Q: The target is an archease domain-containing protein from the Parcubacteria group, possibly a single domain of it, with this sequence: MKDGYDITEGVRGFRLRVWGRDERELFSRALLGLAAVMRPDVAPSSGKAVRVRVHIRGDNWAETLLNFLRHAAFECEMQGAVFSAMDIIELGPNEIECELVGKTVERFEEEIDHIHCLSEGIRKTPERLEVELRAAVL

The starting design is a 94-residue minibinder: RRRERRRELLRDYSEARDRPGLLIEADIREAFDSEGRPLASARFVPVVVIRIPRDGEPIADPAGDTPVVEVVGASFEDALREALDEARAILAAR

How does it sit on the target?

A: All structures and binding effects here are computed, not measured. On the binder's first helix, R2, R3, R6 and R7 form salt bridges with the target's D113, E111 and E77, while L10 and Y13 rest against target M78. From the second helix, binder F76 and L80 meet target F74. Binder I28, on the first strand, touches target N67, and binder R43 and F44 lie along the target's R57 to D59 stretch.

Q: What does R43->Y do, in a binder loop?

A: It scores far below the starting design. The arginine packs against target D59 and forms a salt bridge with it, whereas the tyrosine candidate has no reliable predicted pose. Tyrosine carries no positive charge, so losing that pairing is a likely cause.

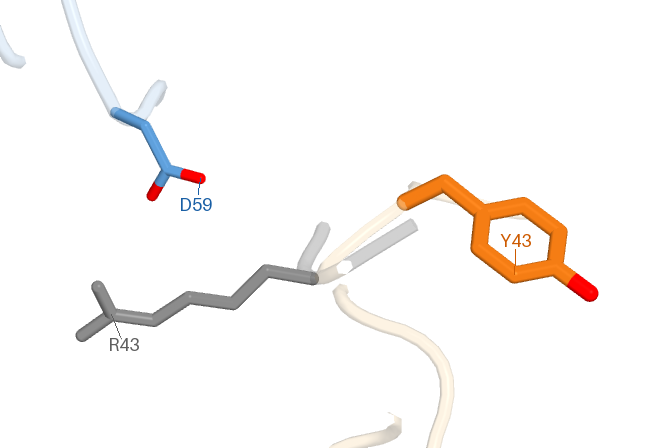
Binder R43->Y beside target D59, with the old side chain in gray, the new one in orange and target residues in blue. Throughout, dashed lines are the polar contacts of just the one model drawn; the text goes by what most predictions agree on, which may be fewer bonds.

Q: And F44->M, on the binder's second strand?

A: The predicted effect is strongly negative. Phenylalanine lies against target R57, G58 and D59, and with methionine the complex cannot be placed with confidence. A slim, flexible chain may cover this stretch less well.

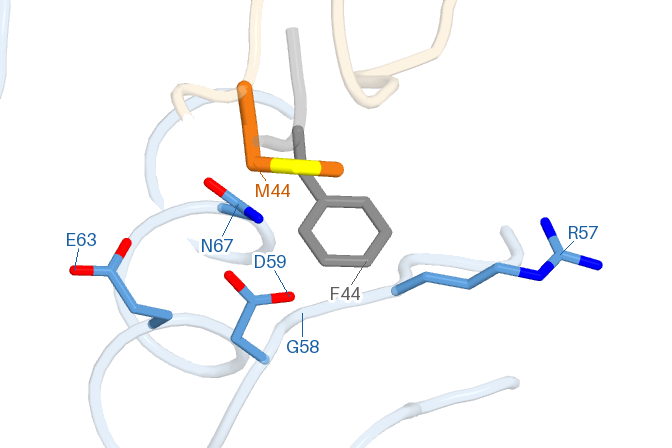
Binder F44->M with target R57, G58, D59, E63 and N67.

Q: How does R3->M fare, in the first helix?

A: It is far inferior by the score. R3 packs against target E111 and L138, forms a salt bridge with E111 and hydrogen bonds to the backbone of L138. The methionine candidate has no dependable pose. Methionine can supply packing but neither polar interaction, which suggests that arginine's charged tip matters.

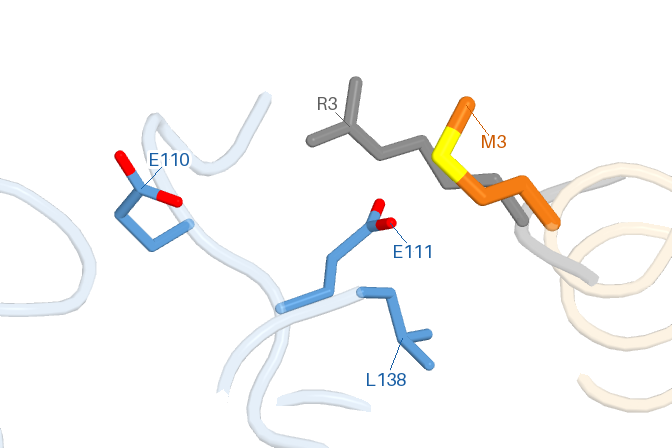
Binder R3->M, laid onto the earlier design's pose, with target E110, E111 and L138.

Q: What about L10->R/A42->S, in the first helix and a loop?

A: The pair scores above the starting design and becomes the incumbent. R10 keeps leucine's packing against target E77 and M78 and adds a salt bridge to target E111. Binder position 42 has no consistent target contact as either alanine or serine.

Elsewhere, binder R3 stops packing on target E111, and binder A26 gains contact with target H71. The binder's own E77 now touches target F74 but also sits near the like-charged target E77. Arginine plausibly suits this acidic patch, though neither edit is tested alone, so the credit cannot be assigned.

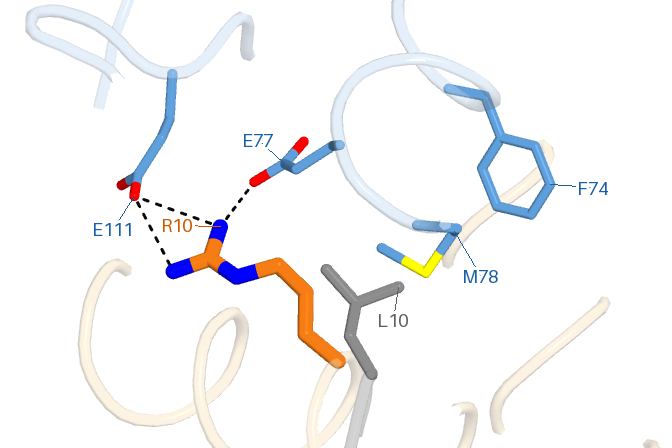
Binder L10->R with target F74, E77, M78 and E111.

Q: What happens with E77->D in the binder's second helix?

A: It is expected to hurt. The shorter aspartate only grazes target F74, against which glutamate packs, and it remains negatively charged in an acidic neighborhood. Binder R10 gains a hydrogen bond to the backbone of target E77, but that apparently does not compensate.

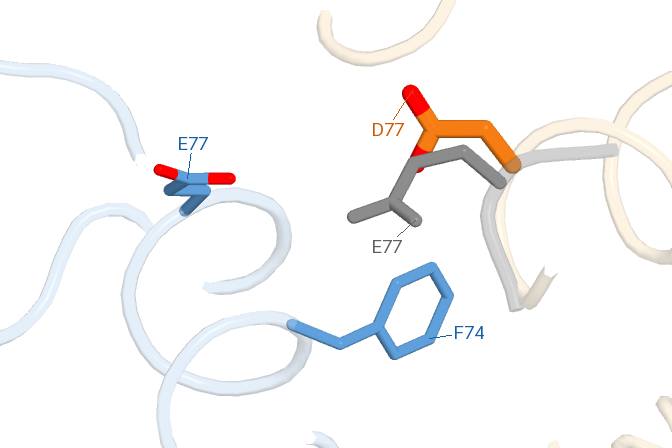
Binder E77->D with target F74 and E77.

Q: And A26->L/L80->I, on the first strand and second helix?

A: This candidate falls far below the incumbent in score, with no trustworthy pose. In the incumbent, A26 lies against target H71 and F74, and L80 against target F74 and M78. Added bulk at 26 or branching near the backbone at 80 could disturb the fit around F74, but the two effects cannot be separated.

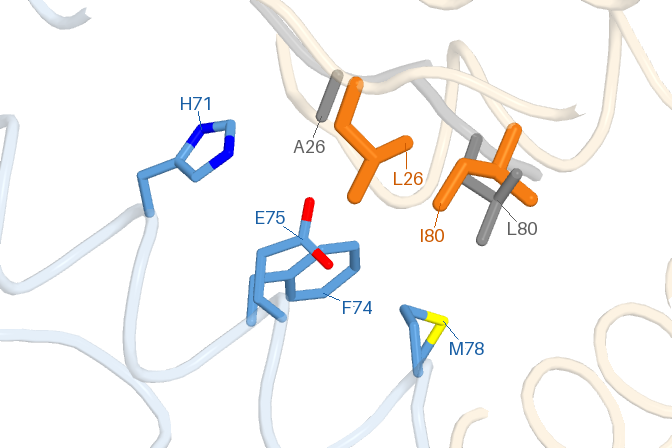
Binder A26->L/L80->I with target H71, F74, E75 and M78.

Q: What does L80->V do by itself?

A: It is expected to hurt badly. Leucine's packing on target F74 and M78 gives way to an uncertain pose. Valine is hydrophobic too, but it is shorter and less comfortable in a helix, so reach and shape probably matter here.

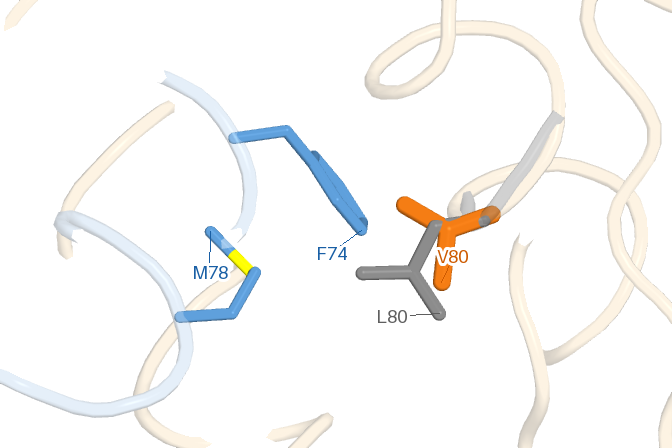
Binder L80->V with target F74 and M78.

Q: How about binder E77->N?

A: The predicted effect is positive, and this candidate is the new incumbent. Asparagine keeps the packing on target F74 while removing the negative charge near target E77. Aspartate is about the same size and scores below glutamate, so the benefit likely comes from neutrality rather than shortening.

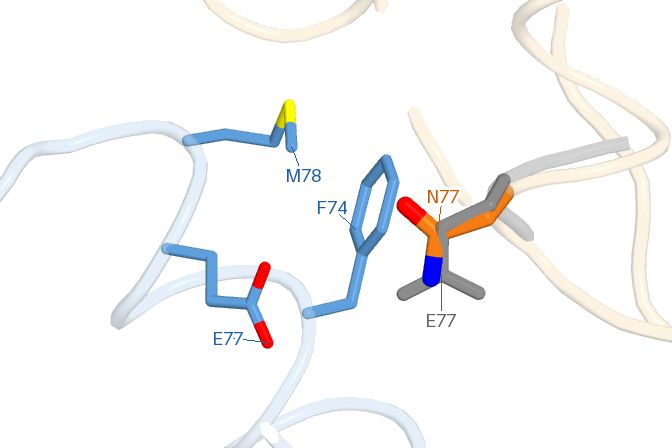
Binder E77->N with target F74, E77 and M78.

Q: What comes of A26->I?

A: It is inferior to the incumbent by the score. Both alanine and isoleucine pack on target F74, so the contacts do not explain the drop. The larger side chain gains no new partner and may crowd the site.

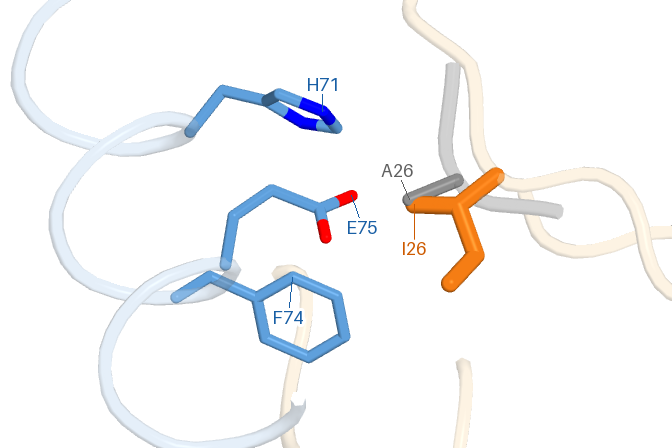
Binder A26->I with target H71, F74 and E75.

Q: And F76->S, in the second helix?

A: Its predicted effect is large and negative. The phenylalanine ring lies against R70, H71 and F74 on a target helix, and the serine candidate has no convincing pose. A small polar side chain presumably leaves that broad surface uncovered.

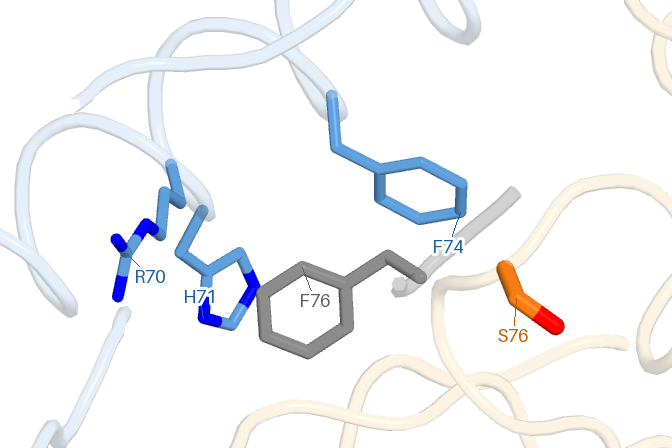
Binder F76->S, laid onto the earlier design's pose, with target R70, H71 and F74.

Q: How does F44->Y compare?

A: It scores about level with the incumbent, which stays. Tyrosine covers target R57, G58 and D59 just as phenylalanine does, and its hydroxyl adds no evident interaction.

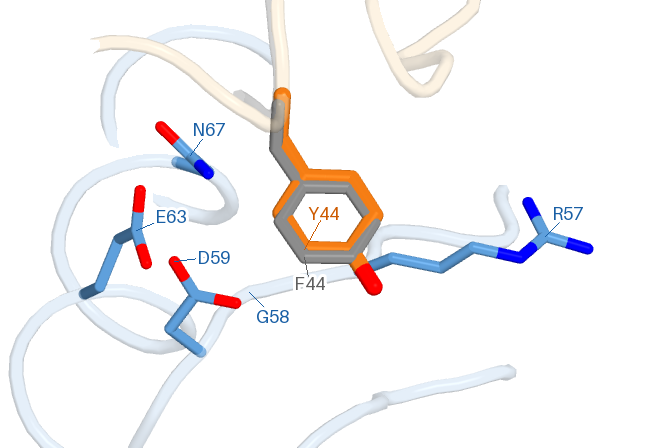
Binder F44->Y with target R57, G58, D59, E63 and N67.

Q: And F44->L?

A: The predicted effect is roughly neutral, so the edit is not kept. Leucine retains target R57 and G58 but loses D59, suggesting that a ring is not essential. The contacts leave methionine's much poorer result unexplained, though that edit is made on the starting design and is not directly comparable.

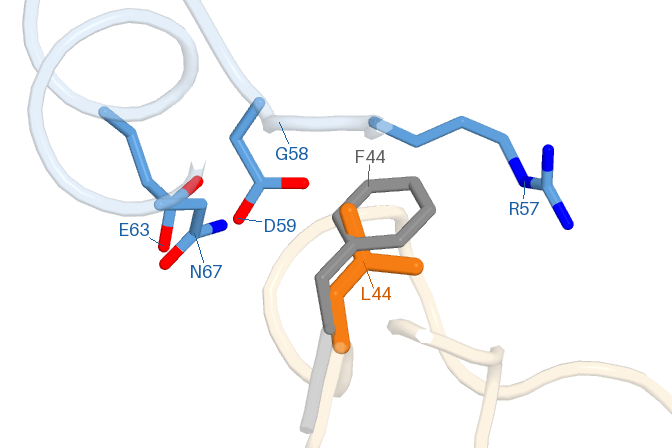
Binder F44->L with target R57, G58, D59, E63 and N67.

Q: What about R17->K, in the first helix?

A: It is expected neither to help nor to hurt, and R17 stays. Both side chains only brush target Q79, so exchanging one long positive residue for another seems to matter little here.

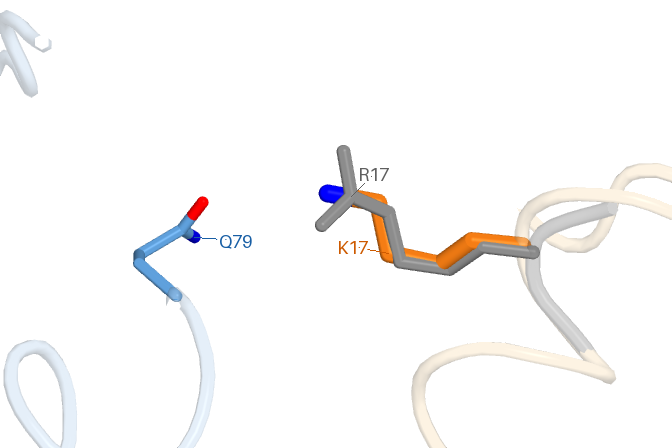
Binder R17->K with target Q79.

Q: What does L80->F do?

A: It scores below the incumbent. Phenylalanine touches target F74 and M78, where leucine in this incumbent touches only F74, but binder R10 loses a salt bridge it has by now formed with target E77. The bigger ring may shift the neighboring interface, gaining one contact at another's expense.

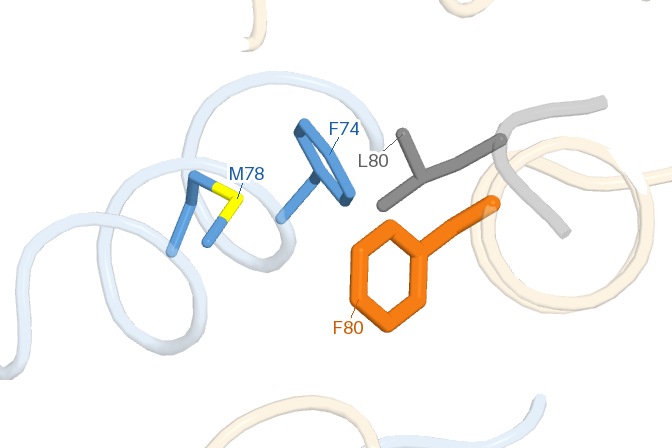
Binder L80->F with target F74 and M78.

Q: And L80->N?

A: By the score, it is much inferior. Leucine packs on target F74, while the asparagine candidate yields no reliable pose. A polar amide probably suits this nonpolar patch poorly. Together with valine and phenylalanine, it points to a need for both hydrophobicity and a leucine-like shape.

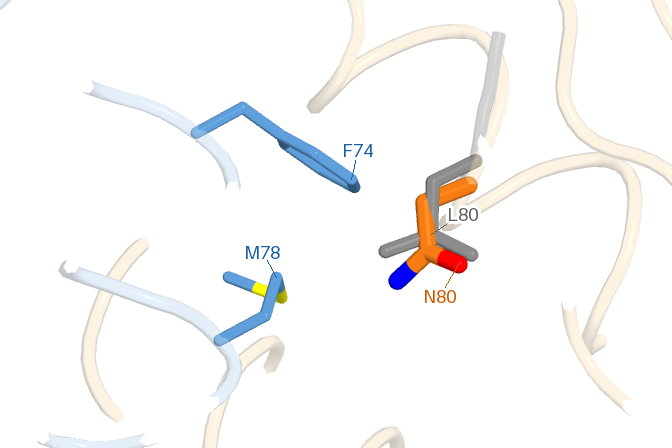
Binder L80->N with target F74 and M78.

Q: How does F76->L fare?

A: The predicted effect is negative. Leucine keeps target H71 and F74 but no longer reaches R70, and binder I28 loses a contact with target I56. The drop is smaller than with serine, consistent with a site that rewards broad hydrophobic coverage.

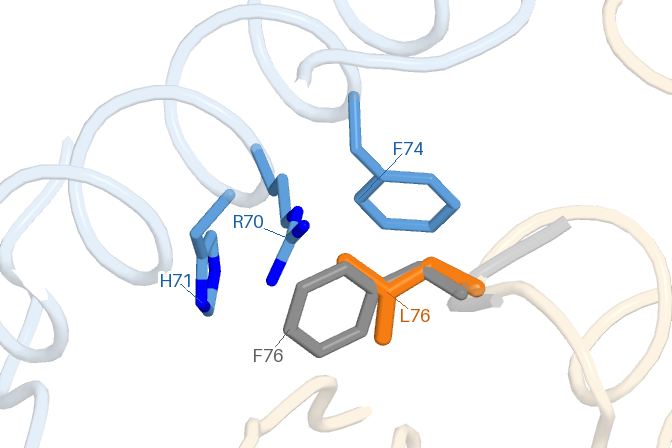
Binder F76->L with target R70, H71 and F74.

Q: What about D27->G, on the first strand?

A: It is superior by the score and replaces the incumbent. Aspartate only skims target H55 and H71, and glycine has no steady contact of its own, but binder E30 gains a salt bridge with target R57. The benefit may be indirect, with the loss of the side chain or the freer backbone letting the strand settle differently.

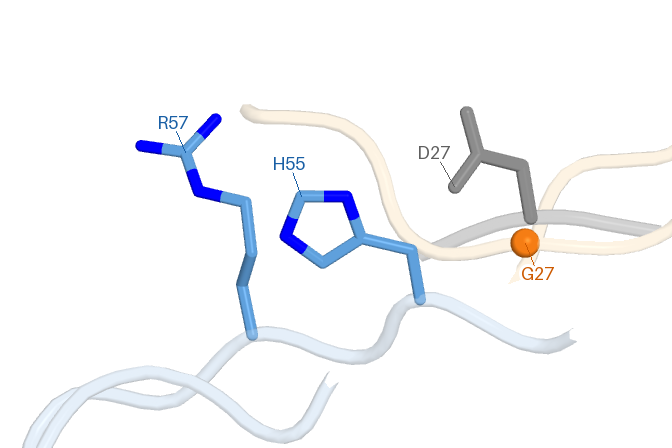
Binder D27->G with target H55 and R57.

Q: Which design comes out best overall?

A: The one carrying L10->R/D27->G/A42->S/E77->N, which scores far above the start and has a confidently predicted interface. In this model, binder S42 also hydrogen bonds to target E63, binder Y13 and R17 to target Q79, and the backbone of binder A26 to target H71.

Its sequence is: RRRERRRELRRDYSEARDRPGLLIEAGIREAFDSEGRPLASSRFVPVVVIRIPRDGEPIADPAGDTPVVEVVGASFNDALREALDEARAILAAR

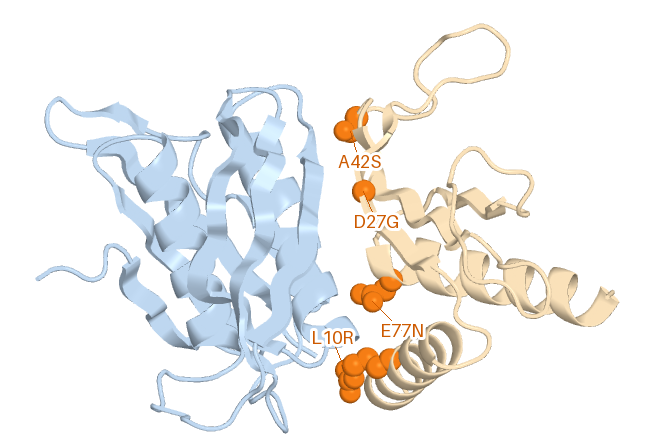
The whole final complex, with the target in pale blue, the binder in pale orange and side chains that differ from the start as orange spheres.

Q: What does this target want from a binder?

A: The predictions favor a well-fitted hydrophobic group around target F74: a broad ring at binder 76, leucine at 80 and a small alanine at 26. They also favor positive side chains facing the target's acids, with binder R43 at D59 and the first helix's arginines at E77, E111 and D113. Among those arginines, R3 has the most direct support, while R10 helps only as part of a tested pair.

Binder 77 does best with neutral asparagine, and glycine is preferred to aspartate at 27. In the later design, position 44 accepts phenylalanine, tyrosine or leucine, and 17 accepts arginine or lysine.

The predictions argue against giving up the charge at binder 3 or 43, placing an acid near target E77, shrinking 76 or enlarging 26. They also disfavor methionine at 44, at least in the starting design, and a shorter, bulkier or polar side chain at 80.